# Side-chain substitutions in a minibinder against a Campylobacter DUF4279 protein

This site on the DUF4279 domain-containing protein from Campylobacter poses a problem of mixed chemistry. Its strands display tyrosines among acidic and basic side chains, while a loop sets greasy isoleucines and leucine between lysines. A binder has to cover the nonpolar surfaces while accommodating charges of both signs.

The target sequence is: MKDNEVVLILSIESDRDLSETISSSGISTTKTWHKGDLKIKGSILKYKNFGFSIEEKFYDIPSAGDLIKKFLADINVARSIKLQSVKKLLRVVIYSNCSLPGLYYDTDLLRLLAGNNINLDNDVYFLDE

The starting binder, a helical protein of 84 residues, is: HRLERFKRKMERLFKKLVDRTNRGLDTVSTVLHILMIFKKHGVKQKFVERFFEIVARAEDGETTPAESMANLMKLLDDIAADLQ

Computed backbone of the complex, before any changes:
Amino acid sequence: MKDNEVVLILSIESDRDLSETISSSGISTTKTWHKGDLKIKGSILKYKNFGFSIEEKFYDIPSAGDLIKKFLADINVARSIKLQSVKKLLRVVIYSNCSLPGLYYDTDLLRLLAGNNINLDNDVYFLDE
Amino acid sequence: HRLERFKRKMERLFKKLVDRTNRGLDTVSTVLHILMIFKKHGVKQKFVERFFEIVARAEDGETTPAESMANLMKLLDDIAADLQ
């Protein structure tokens, strides 16, 4: 395993079924769920809403902020952040063996997130405890 | 030693899980990480099932954060006893 693994996940959530919205917007999703679907295979844990995510995994990242800016320029992500009446969350899931990426988020990035009502969730796990 | 480190790590992750549940944040990554550690230590399936039941009750609002944490710590005690 490398120094770190970063998974960037844009999650779009709603109380309403998003199937038509996804299709009409031309969004290619990594994962899509319906209310009542299992959250984890082999568990009894269920989604309480509808949603989809776009996910990408990276390794040995020096800076999370720069990576996030690049991720947000992806066409599927860019289309998704423009959706209205949905909950938007950008999850930065970090698994670290040795070092963390820099967690510097400049004002351009912060303005883009806030302007599109996107919450930022840094979720860090240390593997070599 | 090894069992003590396991217990401390699990307690920290349980606290994180309860906090994320209480705040309405995504818990999938936390649960998957806990399951990975359970698998690494040979935690029996019956304890994994109890873990899922505790988490489900917390997500459904059937238990308070304090009750959820107490249920998880009891589970951890039982797991630790079985691993001894």

All structures and outcomes here are computed rather than measured, with each substitution's effect inferred from how a structure prediction model rates the interface. Every design is made from the best one so far, called the incumbent, and compared with it.

1. Changing binder Thr30 to Met and Ala56 to Ile is predicted to weaken binding greatly. In helix 2, Met30 keeps the packing and backbone hydrogen bond to target Tyr125 but lacks threonine's side-chain hydrogen bond, and binder Lys16 stops resting on that ring. In helix 3, Ile56 reaches target Leu45 as well as Ile44. Either larger side chain may disturb the fit, but their effects cannot be separated.

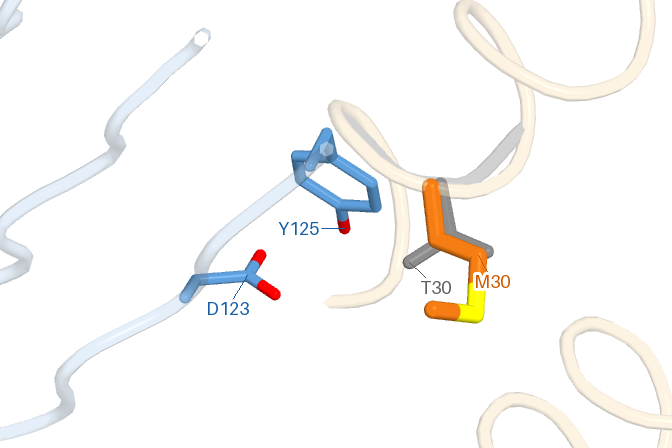
Binder Thr30 to Met is shown with target Asp123 and Tyr125, with the old side chain gray, the new one orange and target residues blue. Dashes in these pictures mark polar contacts in a single prediction; the text counts only contacts that most of the models share.

2. With binder Lys16 to Val and Val55 to Tyr, computed binding goes down sharply. Lys16, in helix 1, normally forms a salt bridge with target Asp123, hydrogen bonds to the Val124 backbone and lies against Tyr125, while binder Val55 touches target Leu45. The variant cannot be placed reliably on the target, so its contacts are unknown. Losing the amine and crowding the target loop are both plausible causes.

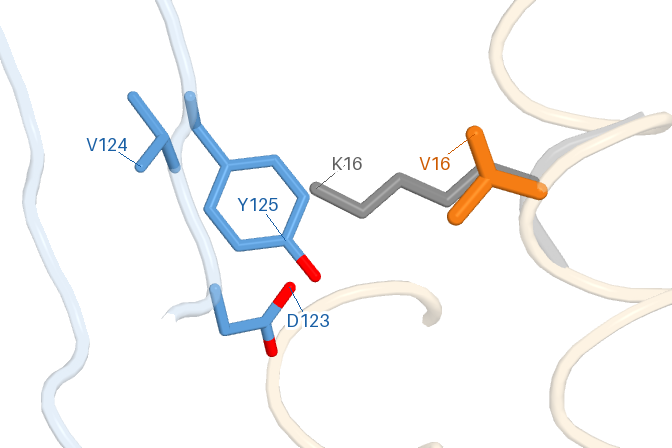
Binder Lys16 to Val is shown with target Asp123, Val124 and Tyr125.

3. Binder Phe52 to Tyr and Asn71 to Asp leave predicted affinity about the same. Either ring at position 52, in helix 3, lies across target Ser43, Ile44 and Leu45, so the added hydroxyl seems tolerated. Position 71, in helix 4, has no lasting target contact in either form. The starting binder remains the incumbent.

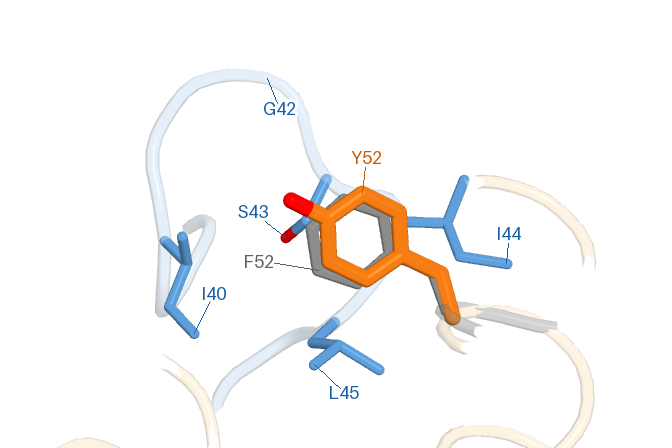
Binder Phe52 to Tyr is shown with target Ile40, Gly42, Ser43, Ile44 and Leu45.

4. After binder Ser29 to Thr and Leu35 to Phe, both in helix 2, the modelled interaction is essentially unchanged. Threonine retains a hydroxyl and, like serine, hydrogen bonds to target Arg91 and sits against Tyr125. Binder Leu35 only grazes target Ile40, and the larger Phe35 finds no consistent partner.

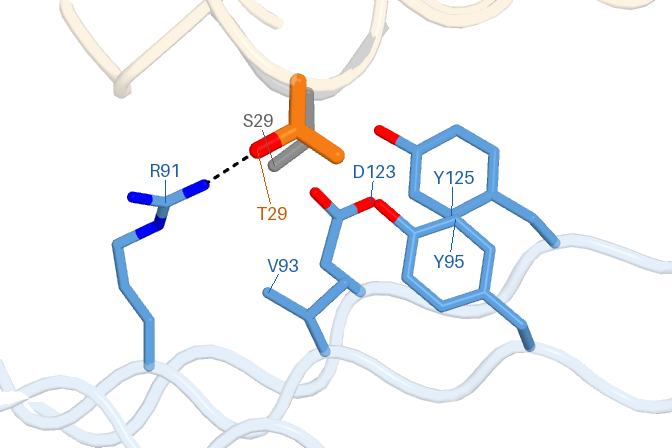
Binder Ser29 to Thr is shown with target Arg91, Val93, Tyr95, Asp123 and Tyr125.

5. Binder Val55 to Trp and Glu59 to Trp, both in helix 3, are predicted to impair binding severely. Trp55 adds target Ile40 to its Leu45 contact. Trp59 trades the salt bridge with target Lys39 for packing against Lys39, Leu45 and Lys48, plus a backbone hydrogen bond to Lys48. Meanwhile, binder Val31 and Leu32 lose target Ile40, and binder Phe52 loses target Leu45. The bulky rings appear to gain their contacts by displacing existing ones.

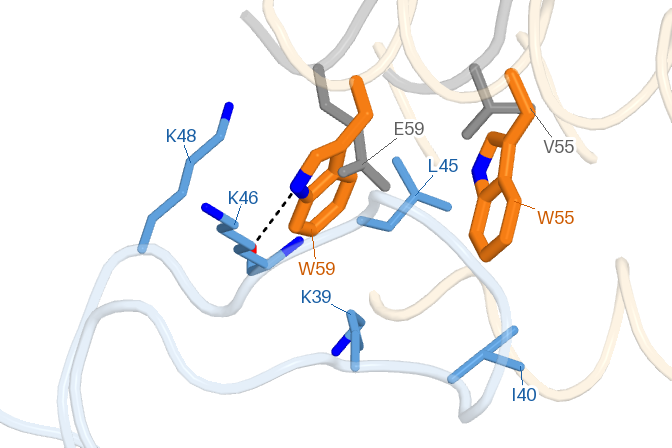
Binder Val55 to Trp and Glu59 to Trp are shown with target Lys39, Ile40, Leu45, Lys46 and Lys48.

6. With binder Arg20 to His and His33 to Leu, predicted affinity decreases. Arg20, in helix 1, forms salt bridges with target Asp121 and Asp123, whereas the shorter, mostly neutral histidine only hydrogen bonds to Asp121. Leu33, in helix 2, still touches target Tyr125, and binder Leu25 gains target Leu89. The lost charge pairing is a likely cost, even though Arg20 sits near the like-charged target Arg91.

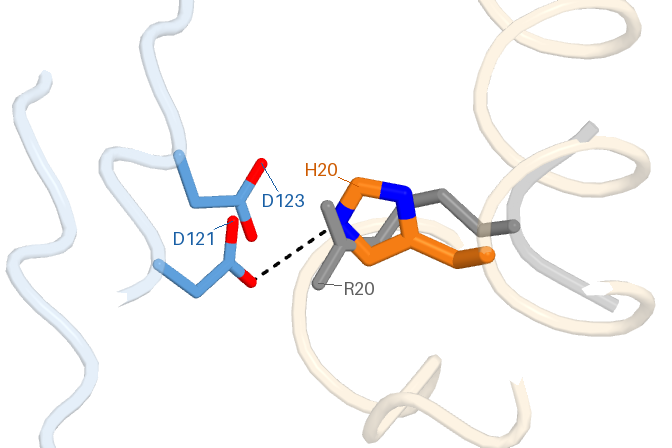
Binder Arg20 to His is shown with target Asp121 and Asp123.

7. Binder Arg12 to His and Lys16 to Glu make the modelled interaction weaker. Position 12, in helix 1, has no stable target contact before or after. Glu16 gives up the lysine's contacts with target Asp123, Val124 and Tyr125 and instead puts a negative charge near Asp123. Turning attraction into repulsion probably explains the decline.

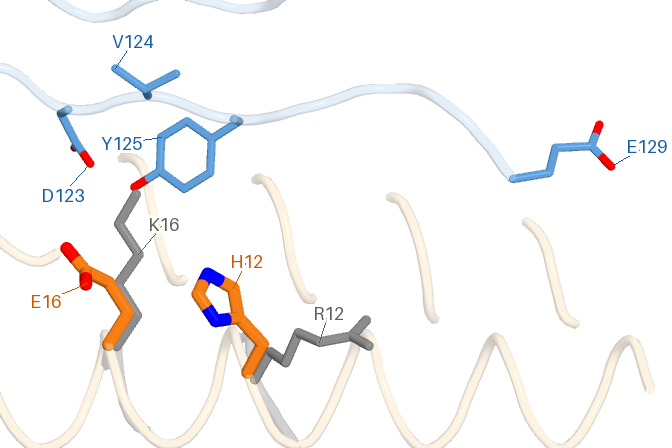
Binder Arg12 to His and Lys16 to Glu are shown with target Asp123, Val124, Tyr125 and Glu129.

8. With binder Thr30 to Ile and Leu32 to Phe, computed binding holds roughly level. Phe32 covers target Ile40 as leucine does. Ile30 keeps the packing and backbone hydrogen bond to target Tyr125 without the side-chain hydrogen bond. That bond therefore looks dispensable, and the drop in design 1 more likely reflects methionine's longer shape or the added bulk at position 56.

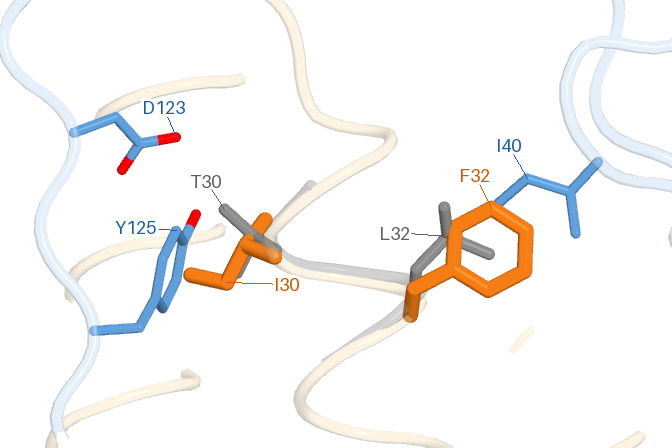
Binder Thr30 to Ile and Leu32 to Phe are shown with target Ile40, Asp123 and Tyr125.

9. Binder His33 to Phe together with Phe52 to Tyr is predicted to strengthen binding. Where histidine touches only target Tyr125, Phe33 spans Tyr95, Tyr125 and Leu127, a patch that should suit a nonpolar ring. Tyr52 keeps the same loop contacts and was part of the neutral design 3, which points to Phe33 without strictly isolating it. Both substitutions pass into the new incumbent.

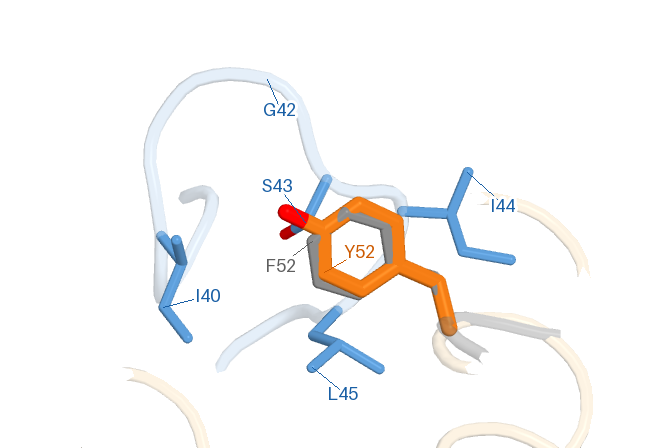
Binder Phe52 to Tyr is shown beside target Ile40, Gly42, Ser43, Ile44 and Leu45.

10. When binder Asp26 changes to Pro and Leu72 to Phe, predicted affinity increases. In the loop before helix 2, Pro26 gives up a salt bridge with target Arg91 but rests against both Arg91 and Leu89, and neighbouring binder Leu25 also reaches Leu89. Proline may stiffen the loop in a shape that favors this packing. Position 72, in helix 4, makes no persistent target contact, though an indirect contribution is possible. Both substitutions are carried forward.

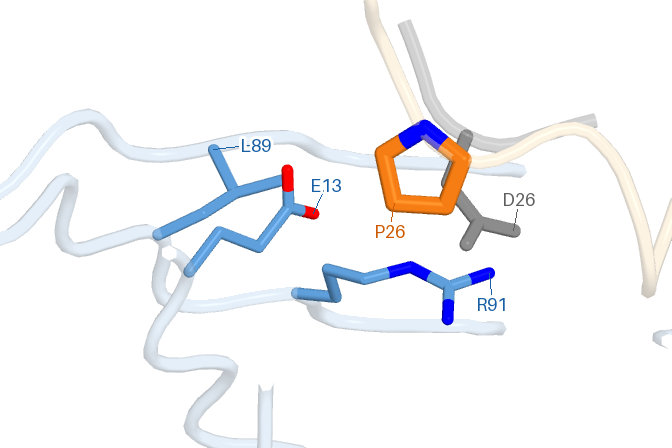
Binder Asp26 to Pro is shown with target Glu13, Leu89 and Arg91.

11. Binder Lys16 to Trp and Phe33 to Ala send computed binding down. Trp16 hydrogen bonds to target Asp123 and Tyr125 and still lies on the tyrosine, but the salt bridge and the bond to the Val124 backbone disappear. Ala33 retains only target Tyr125. Binder Lys9 also loses a hydrogen bond to the target Phe126 backbone, and binder Leu25 leaves target Leu89. Lost charge and reduced nonpolar coverage could both contribute.

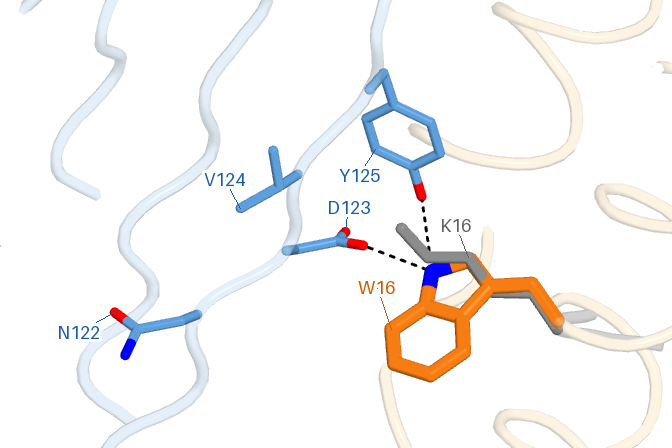
Binder Lys16 to Trp is shown with target Asn122, Asp123, Val124 and Tyr125.

12. Changing binder Phe33 to Ile and Glu59 to Trp is predicted to impair binding. Ile33 holds target Tyr95 and Tyr125 but misses Leu127. Trp59 again sacrifices the salt bridge with target Lys39, packing against Lys39 and Leu45 and making a backbone hydrogen bond to Lys48. Elsewhere, contacts with target Asp123 and Tyr95 are gained, while others with Glu129 and Lys87 are lost. The gains apparently do not replace what the ring and the acid supply.

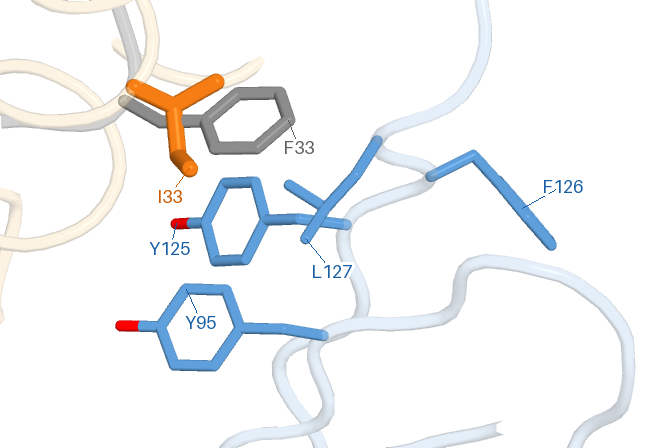
Binder Phe33 to Ile is shown with target Tyr95, Tyr125, Phe126 and Leu127.

13. With binder Val28 to Ala and Glu59 to Pro, the modelled interaction gets weaker. Ala28, in helix 2, still touches target Lys39 but no longer reaches Ile40. Pro59 loses the Lys39 salt bridge, finds no replacement and may distort helix 3. Both substitutions plausibly loosen the hold on the same target loop.

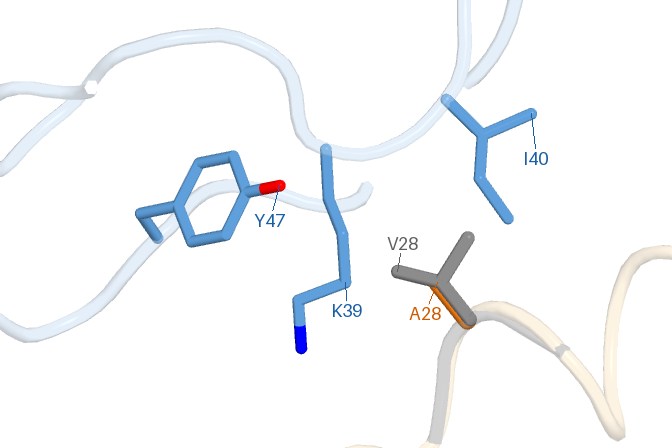
Binder Val28 to Ala is shown with target Lys39, Ile40 and Tyr47.

14. Binder Lys9 to Arg and Ser29 to Glu are predicted to improve binding. In helix 1, Arg9 keeps lysine's hydrogen bonds to the target backbone at Phe126 and Glu129, adding another at Leu127 and a salt bridge with Glu129, as befits a group with several donors. Glu29 turns a hydrogen bond with target Arg91 into a salt bridge, although it sits near the acidic Asp123. Binder Leu13 loses touch with target Tyr125. Either substitution could supply the gain, and both enter the incumbent.

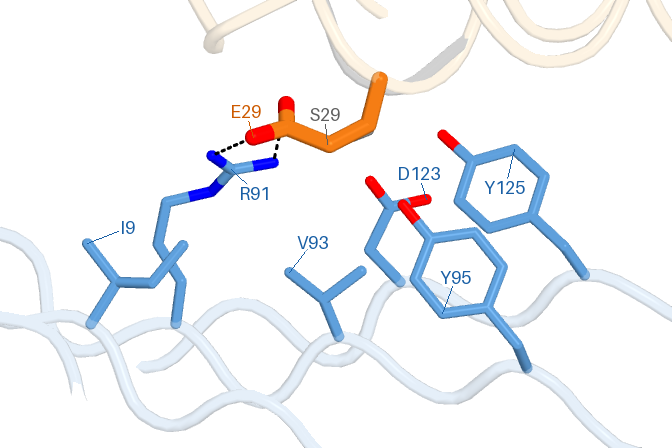
Binder Ser29 to Glu is shown with target Ile9, Arg91, Val93, Tyr95, Asp123 and Tyr125.

15. Binder Glu29 to Pro and Lys74 to Ala make little difference to predicted affinity. Pro29 stays against target Tyr125 but loses both the Arg91 salt bridge and the like-charge approach to Asp123, effects that may offset each other. Binder Arg20 is also no longer close to target Arg91. Position 74, in helix 4, has no regular target partner either way. The incumbent stands.

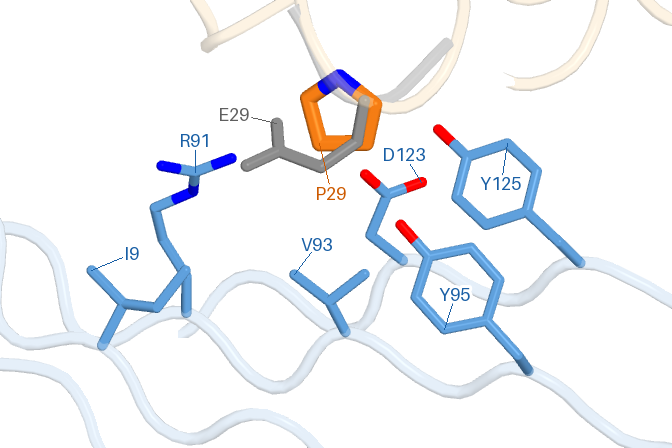
Binder Glu29 to Pro is shown with target Ile9, Arg91, Val93, Tyr95, Asp123 and Tyr125.

16. Pairing binder Glu29 to Pro with His41 to Tyr leaves computed binding about where it was. Pro29 here touches target Val93 as well as Tyr125, while position 41, in helix 2, makes no sustained contact. Binder Arg9 loses its bond to the target Leu127 backbone, and binder Arg20 again moves clear of target Arg91. Glu29 thus seems replaceable, which hints that Arg9 matters more in design 14.

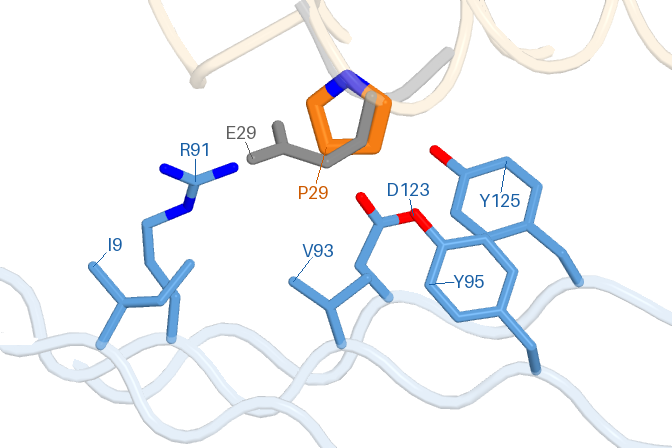
Binder Glu29 to Pro is shown among target Ile9, Arg91, Val93, Tyr95, Asp123 and Tyr125.

The best overall is design 14, which is predicted to bind far more strongly than the start. It carries Lys9 to Arg, Asp26 to Pro, Ser29 to Glu, His33 to Phe, Phe52 to Tyr and Leu72 to Phe.

Its sequence is: HRLERFKRRMERLFKKLVDRTNRGLPTVETVLFILMIFKKHGVKQKFVERFYEIVARAEDGETTPAESMANFMKLLDDIAADLQ

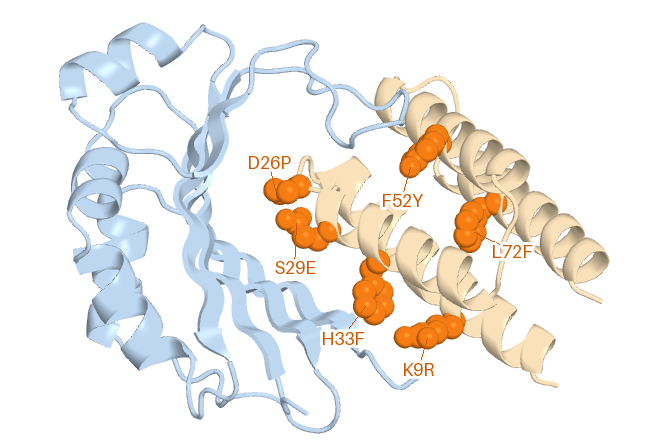
The whole final complex is shown with the target pale blue, the binder pale orange and the side chains that differ from the start as orange spheres.

Against this target, the predictions favor long basic side chains along binder helix 1: Lys16 and Arg20 facing target Asp123 and Asp121, and Arg9 and Arg12 facing Glu129. They favor a nonpolar aromatic ring at binder position 33 over target Tyr95, Tyr125 and Leu127, a compact branched residue at 30, and proline at 26 against target Leu89. Binder position 29 accepts varied chemistry.

At the target loop around Ile40, Ile44 and Leu45, the favored binder keeps modest nonpolar residues at 28, 31, 55 and 56, leucine or phenylalanine at 32, an aromatic ring at 52, and an acid at 59 for target Lys39. Because substitutions come in pairs, these individual preferences remain inferences. The predictions argue against removing or reversing the charges at binder positions 16 and 20, shrinking the side chain at 33, giving up the acid at 59, and crowding the target loop with bulky residues from helix 3.